# A minibinder against a putative acyl-CoA N-acyltransferase

The surface covered by the binder comprised a helical patch near the target's N-terminus and a loop from much later in the chain, both mixing acidic and nonpolar side chains. The target was a putative acyl-CoA N-acyltransferase from Gammaproteobacteria, and the binder was a 69-residue miniprotein.

Target sequence: MIKLTRIASTSIPIDLLLEADPDTSAIEQYLHQAHCFAVTENDTVLAACVCKPTSETECELMNIGVWPSQQGRKLGSQLLNFTIEELKKEGFKKVSLGTGTFGHQLTFYQRAGFRVIRVERDYFLEHYPEPIFENGIQHKDRLWLELDLEN

Starting binder sequence: SYHMSFSQFREMRRFLAVNPDADAFADFVDAEAGDDISPEERAERREFARRQAQRVLDLRRLMEEEAQQ

Folding the sequences together gives this model.
Amino acid sequence: MIKLTRIASTSIPIDLLLEADPDTSAIEQYLHQAHCFAVTENDTVLAACVCKPTSETECELMNIGVWPSQQGRKLGSQLLNFTIEELKKEGFKKVSLGTGTFGHQLTFYQRAGFRVIRVERDYFLEHYPEPIFENGIQHKDRLWLELDLEN
Amino acid sequence: SYHMSFSQFREMRRFLAVNPDADAFADFVDAEAGDDISPEERAERREFARRQAQRVLDLRRLMEEEAQQ
Repeated sequence: MIKLTRIASTSIPIDLLLEADPDTSAIEQYLHQAHCFAVTENDTVLAACVCKPTSETECELMNIGVWPSQQGRKLGSQLLNFTIEELKKEGFKKVSLGTGTFGHQLTFYQRAGFRVIRVERDYFLEHYPEPIFENGIQHKDRLWLELDLEN
Repeated sequence: SYHMSFSQFREMRRFLAVNPDADAFADFVDAEAGDDISPEERAERREFARRQAQRVLDLRRLMEEEAQQ
């Protein structure tokens, strides 16, 4: 039986977060003091989401990962929706995130109601120690997306 | 300039799950390299691979230690 729940950051298999983000230094930093959510099955974590409060009313979604073997079961979408509802219950008014300018992740967030607010030119060039490629294209610019939790 | 794709990063993590040794991974990457790159480029690719592997191993160790507190 699949369960959606809050979990301790120390209960998340680190390799699950590395599926979504190869930046080990960033992961180390944002796991402390984070709101963490997971999809579990028989106490096994299948997907995890890490959110970092940036103020009393704003939260940043830092990572959402699903094991490759578990993809295609809509676990990511269920987890994102659960996370959004839990953040509403905590009193957050806005959820923000950054993502690349191409790839299926952009559509994934837009389906949940996130809107592009700005482009951060050269973000991946300036903030990652090594180049990041997807489908043969180097990620350079980051899109900043926001979801208004009040309406 | 060298880089590691998401799939290459995943393969590295699978290697390290069985053999948690950054030099061993770097040697594995070096053994798979073709003969069409310069010795200098070959050495740089090996060191890049070793560095990426070590960062993953260090993060795993840190998280294991925090889970035990």

Each step introduced one or more mutations into the baseline, the best binder up to that point. All structures and changes in binding were computed, not measured.

## Step 1. Position 9

With phenylalanine 9 to tyrosine in place, predicted binding was far weaker than for the starting baseline. Phe9, in the binder's first helix, had rested against target Leu18 and Pro22, whereas the variant could not be placed reliably. The added hydroxyl may have been costly to bury on that nonpolar patch. Phenylalanine was retained.

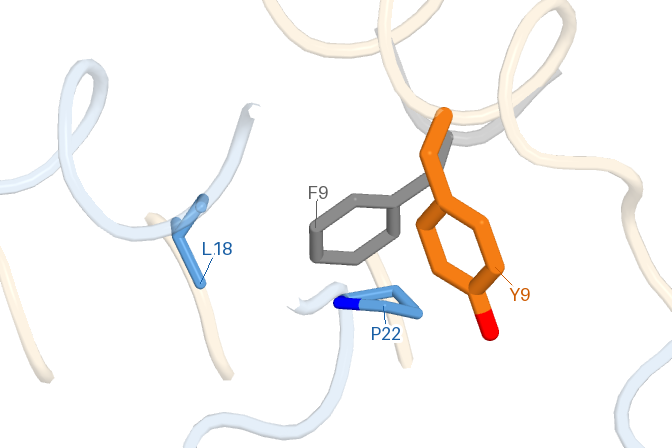
Phenylalanine 9 (gray) to tyrosine (orange), with target Leu18 and Pro22 (blue). Each close-up shows one of several predicted models, with close polar atoms joined by dashes; the text follows the consensus of the predictions, so the two can differ.

## Step 2. Positions 5 and 6

Serine 5 to aspartate and phenylalanine 6 to leucine yielded a binder predicted to grip the target more firmly. Ser5 had only grazed target Phe133; Asp5 lay against target Phe133 and Glu134 and hydrogen-bonded to the backbone of Asn135 and Gly136. Leu6 kept the contacts with target Pro22 and Ile132, adding Glu134 and a backbone-to-backbone hydrogen bond with Phe133.

Closer pairing with the loop probably outweighed the contacts lost by Phe9 with target Pro22 and by Met63 with target Leu31. Both mutations entered the baseline, though neither could be credited alone.

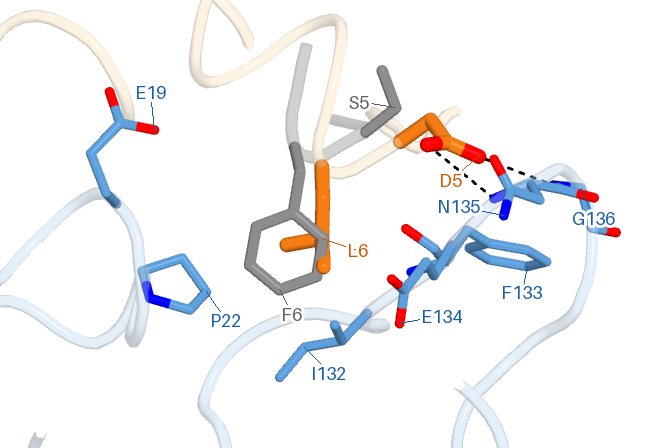
Serine 5 to aspartate and phenylalanine 6 to leucine, with target Pro22 and Ile132 through Gly136.

## Step 3. Position 62

The leucine 62 to arginine variant was predicted to bind better and became the baseline. Leu62, in the binder's third helix, had leaned on target Glu28. Arginine preserved that packing and added a salt bridge, although binder Arg60 lost contact with target Ile14. A long side chain ending in a positive charge appeared to suit this acidic neighbor better than a purely nonpolar one.

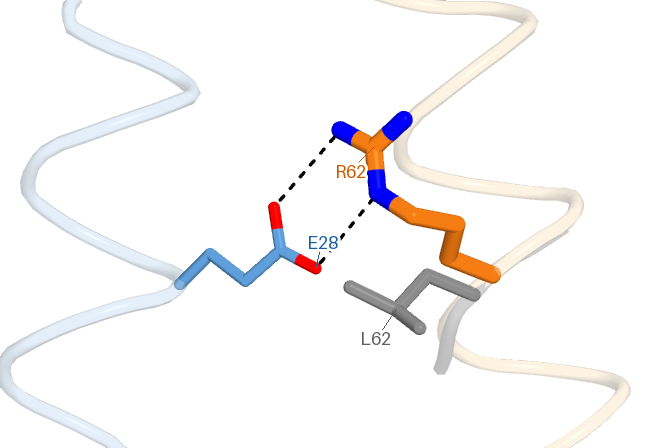
Leucine 62 to arginine, with target Glu28.

## Step 4. Positions 52 and 59

In the variant combining glutamine 52 to methionine with leucine 59 to tyrosine, the modelled interaction was weakened. Met52 settled against target Glu130, which glutamine had only brushed. Tyr59 kept leucine's contacts with target Ile14, Leu18, Thr24 and Glu28, reached Ile27 and hydrogen-bonded to the Ile14 backbone.

Binder Arg60 and Glu64 also gained contact with target Ile14, but Leu6 lost target Pro22. The added bulk may have shifted the binder, although the contacts offered no clear explanation. Neither mutation was kept.

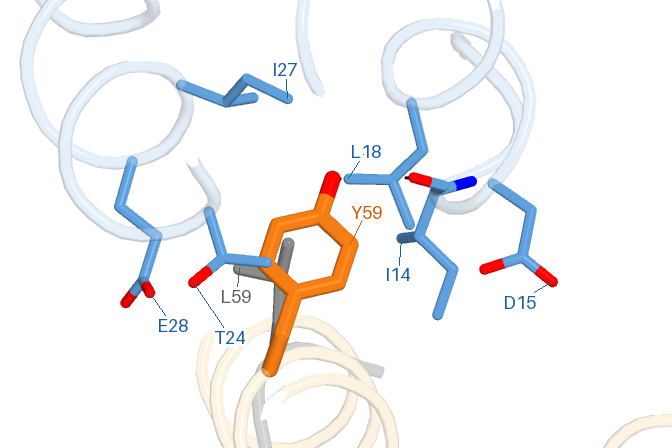
Leucine 59 to tyrosine, with target Ile14, Leu18, Thr24, Ile27 and Glu28.

## Step 5. Positions 6, 10, 13 and 66

Leucine 6 to phenylalanine, arginine 10 to glutamate, arginine 13 to glutamine and glutamate 66 to glutamine were together predicted to make binding far less potent. No dependable bound structure emerged. Both arginines had formed salt bridges with target Glu19, and Arg13 also with target Asp15. Removing both charges while placing an acid near Glu19 was a plausible cause, but the four effects could not be separated. The baseline stood.

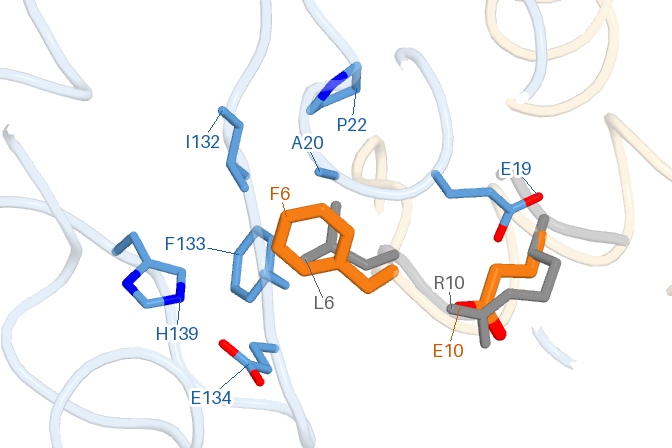
Leucine 6 to phenylalanine and arginine 10 to glutamate, with target Glu19, Pro22 and Ile132 through Glu134.

## Step 6. Position 13

When arginine 13 to glutamate was tried, computed binding dropped sharply. Arginine had lain across target Leu18 and Glu19 and paired with the charges of Asp15 and Glu19. The variant had no trustworthy placement, but a carboxylate between those two acids would probably be repelled. It was discarded.

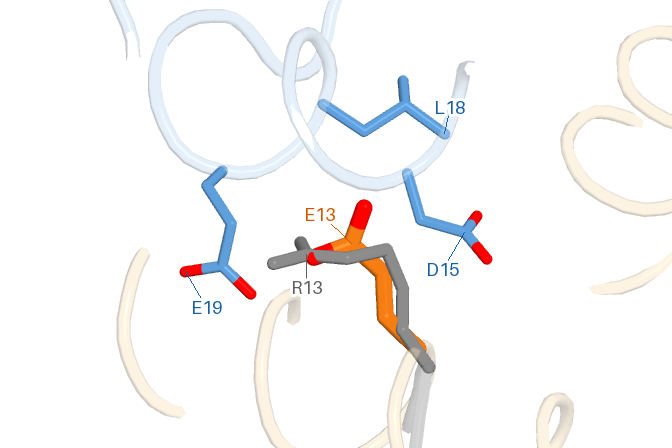
Arginine 13 to glutamate, with target Asp15, Leu18 and Glu19.

## Step 7. Position 52

With glutamine 52 to phenylalanine in place, predicted binding was weaker than for the baseline. A glancing contact with target Glu130 gave way to an equally faint one with Pro22. Binder Phe9 gained packing against target Leu18 and Pro22, and Arg10 gained a hydrogen bond to the target Glu19 backbone. These contacts did not explain the decline, and glutamine stayed.

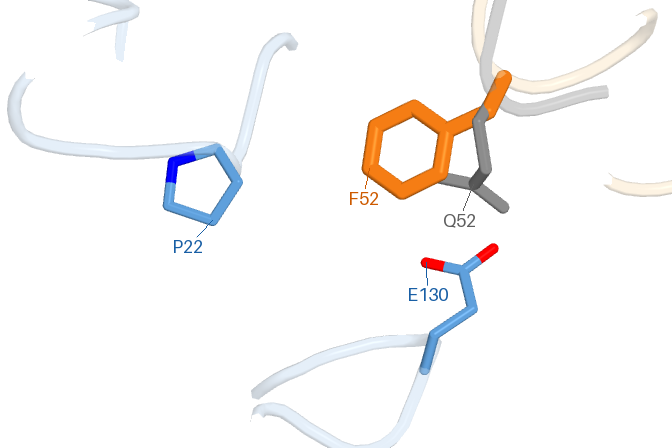
Glutamine 52 to phenylalanine, with target Pro22 and Glu130.

## Step 8. Positions 51, 55, 56 and 66

The variant carrying arginine 51 to glutamate, arginine 55 to tyrosine, valine 56 to asparagine and glutamate 66 to aspartate was predicted to bind far worse and was dropped. Its position on the target was uncertain. Both arginines had formed salt bridges with target Glu130, and Val56 had lightly touched target Leu18 and Thr24. Lost charge pairing and a polar group beside Leu18 could each have contributed.

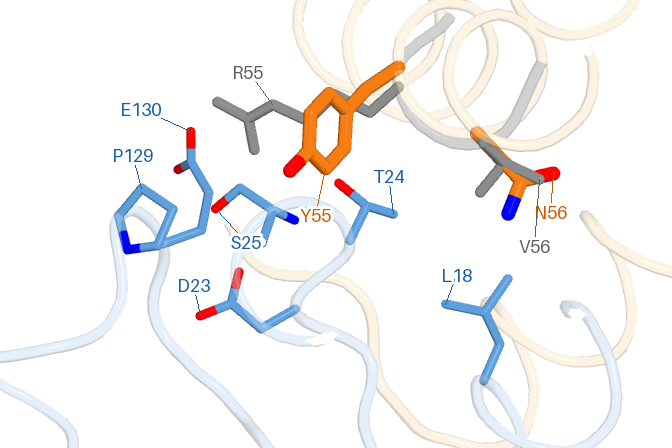
Arginine 55 to tyrosine and valine 56 to asparagine, overlaid on the baseline's pose, with target Leu18, Thr24 and Glu130.

## Step 9. Positions 56 and 62

In the variant with valine 56 to isoleucine and arginine 62 to alanine, the computed interaction was greatly weakened. Ile56 met target Leu18 more fully than valine had, but Ala62 gave up the salt bridge and most of the packing with target Glu28. That loss was a likely contributor in light of step 3, although isoleucine was not tested alone. Both mutations were rejected.

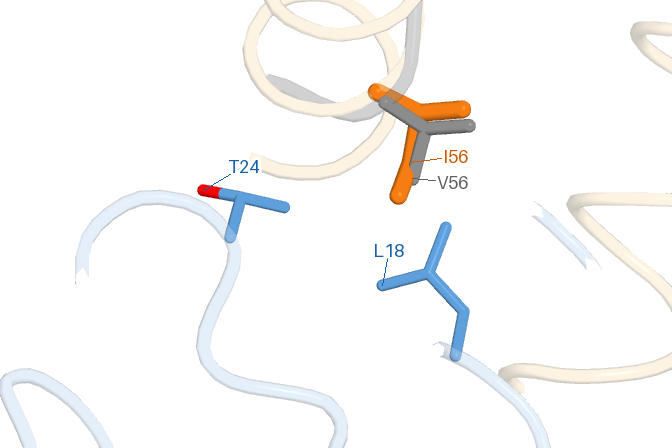
Valine 56 to isoleucine, with target Leu18 and Thr24.

## Step 10. Position 52

Glutamine 52 to valine was predicted to leave the binder about as potent as the baseline. Glutamine had only skimmed target Glu130, and valine made no persistent target contact, so little seemed to depend on the glutamine. The baseline was unchanged.

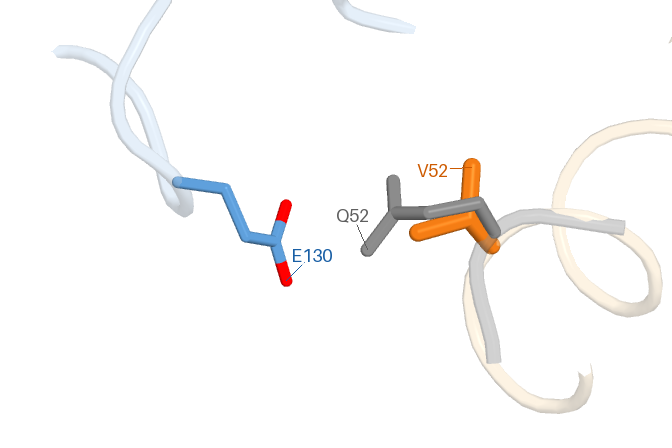
Glutamine 52 to valine, with target Glu130.

## Step 11. Position 48

When phenylalanine 48 to histidine was tried, modelled binding held roughly steady. Packing against target Glu130 was exchanged for a hydrogen bond to it, perhaps an even trade. Binder Phe9 gained contact with target Leu18 and Pro22, and Arg13 hydrogen-bonded to the target Asp15 backbone, without net benefit. Histidine was not adopted.

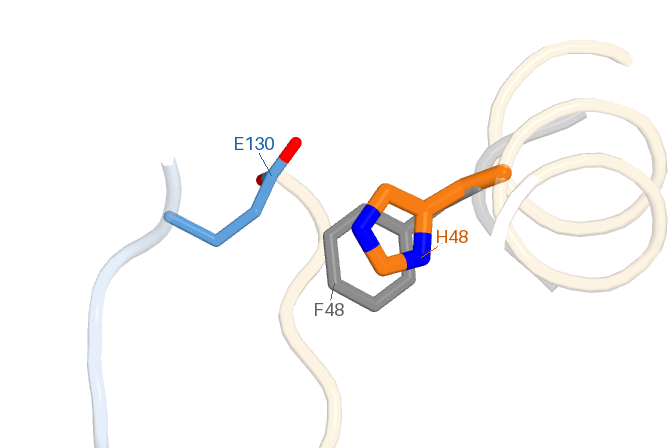
Phenylalanine 48 to histidine, with target Glu130.

## Step 12. Positions 13, 36, 48 and 52

With arginine 13 to leucine, aspartate 36 to serine, phenylalanine 48 to alanine and glutamine 52 to valine in place, predicted binding was stronger. Leu13 surrendered the salt bridges to target Asp15 and Glu19 but still covered Leu18 and Glu19. Binder position 36 had no lasting target contact before or after, Ala48 let go of target Glu130, and Val52 merely grazed it.

Binder Phe9 engaged target Leu18 and Pro22, and Arg10 hydrogen-bonded to the target Glu19 backbone, but the same gains had accompanied a decline in step 7. Leucine may have suited the nonpolar patch, though no single mutation could be credited. All four were carried forward.

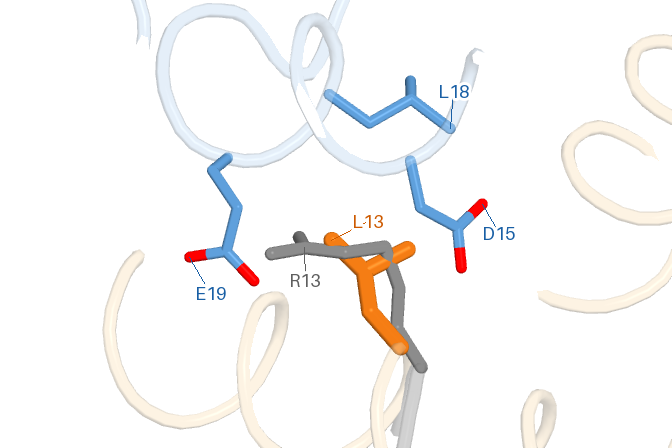
Arginine 13 to leucine, with target Asp15, Leu18 and Glu19.

## Step 13. Positions 4 and 56

Methionine 4 to valine and valine 56 to threonine yielded a binder expected to grip less firmly. Met4 had scarcely reached the target loop, whereas Val4 contacted its Glu130 and Ile132 and formed backbone hydrogen bonds with Pro131 and Phe133. However, Thr56 loosened from target Leu18, Asp5 lost its packing with target Phe133, and Arg10 lost its salt bridge to target Glu19. The losses apparently outweighed the gains, and the pair was set aside.

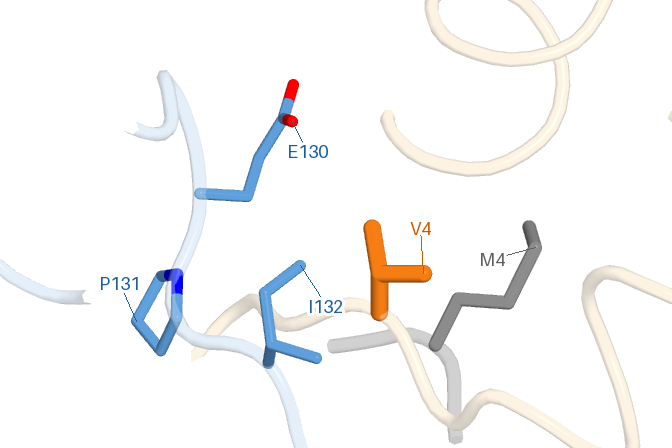
Methionine 4 to valine, with target Glu130, Pro131 and Ile132.

## Step 14. Position 66

The glutamate 66 to arginine variant showed no clear gain or loss in predicted binding. It removed a like charge near target Glu28 and added a hydrogen bond to target His32. Water may have screened both interactions at this edge of the site. Glutamate remained in the baseline.

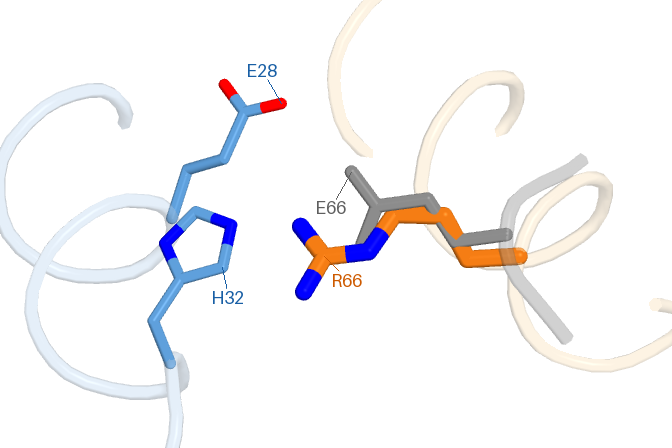
Glutamate 66 to arginine, with target Glu28 and His32.

## Step 15. Positions 10, 55, 62 and 66

In the variant with arginine 10 to lysine, arginine 55 to proline, arginine 62 to alanine and glutamate 66 to aspartate, the predicted interaction was severely weakened. Lys10 touched target Glu19 without arginine's salt bridge or hydrogen bond. Pro55 met target Thr24 instead of pairing with Glu130, Ala62 lost the bridge to target Glu28, and Asp66 made no stable contact. Three lost salt bridges and a proline within a helix offered a likely explanation. None of the mutations was kept.

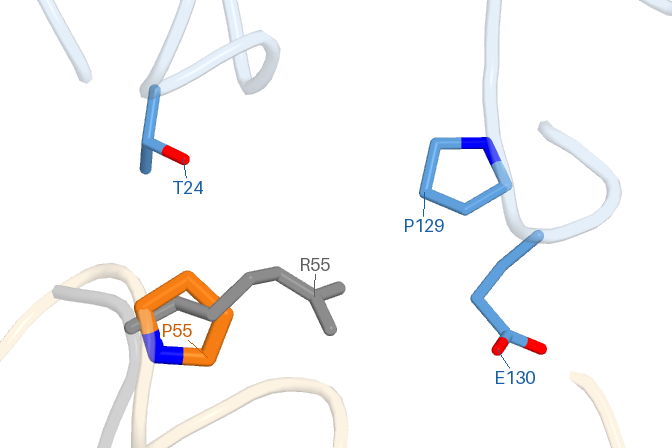
Arginine 55 to proline, with target Thr24, Pro129 and Glu130.

## Step 16. Positions 5, 13, 59 and 66

Aspartate 5 to leucine, leucine 13 to isoleucine, leucine 59 to phenylalanine and glutamate 66 to glutamine were predicted to render the binder far less potent. Leu5 lost the hydrogen bonds to target Asn135 and Gly136, and Ile13 traded target Glu19 for Asp15. Phe59 additionally reached target Ile27, while Gln66 brushed target Glu28.

Binder Val56 and Arg60 lost their packing against target Leu18 and Ile14, respectively. A looser hold on the loop and crowding at position 59 may both have mattered. The baseline was retained.

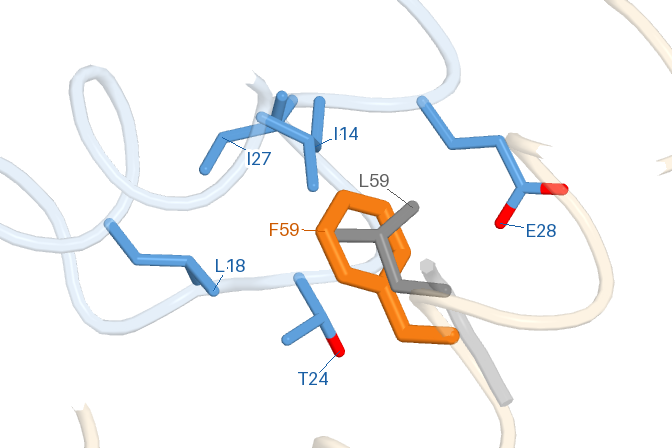
Leucine 59 to phenylalanine, with target Ile14, Leu18, Thr24, Ile27 and Glu28.

## The final design and the target's preferences

The best design was that of step 12, which included the mutations of steps 2 and 3. Its predicted binding was far better than that of the starting binder, and its interface was modelled with confidence.

Final binder sequence: SYHMDLSQFREMLRFLAVNPDADAFADFVDAEAGDSISPEERAERREAARRVAQRVLDLRRRMEEEAQQ

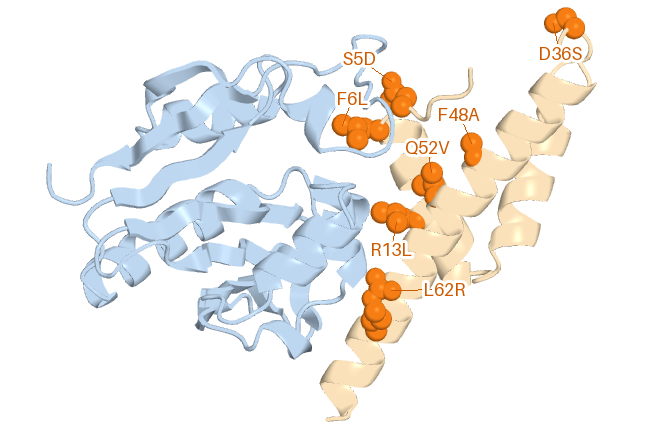
The final complex, with the target pale blue, the binder pale orange and side chains differing from the start as orange spheres.

The predictions favored a nonpolar center, with binder Leu6, Phe9, Leu13, Val56, Leu59 and Met63 covering the patch around target Ile14, Leu18, Pro22 and Ile132. Around it, they favored arginines at binder positions 10, 55, 60 and 62, paired respectively with target Glu19, Glu130, Asp15 and Glu28. Binder Asp5 and the Leu6 backbone held the target loop through hydrogen bonds. Binder positions 48 and 66 were more forgiving, and position 52 accepted valine.

The predictions argued against tyrosine at binder position 9, an acid at 13 and phenylalanine at 52. Less directly, because those mutations came in groups, they disfavored aromatic rings at 59, polar residues at 56, and removal of Asp5 or the arginines at 10, 55 and 62. Overall, they favored compact nonpolar packing bordered by positive charges that met the target's acids.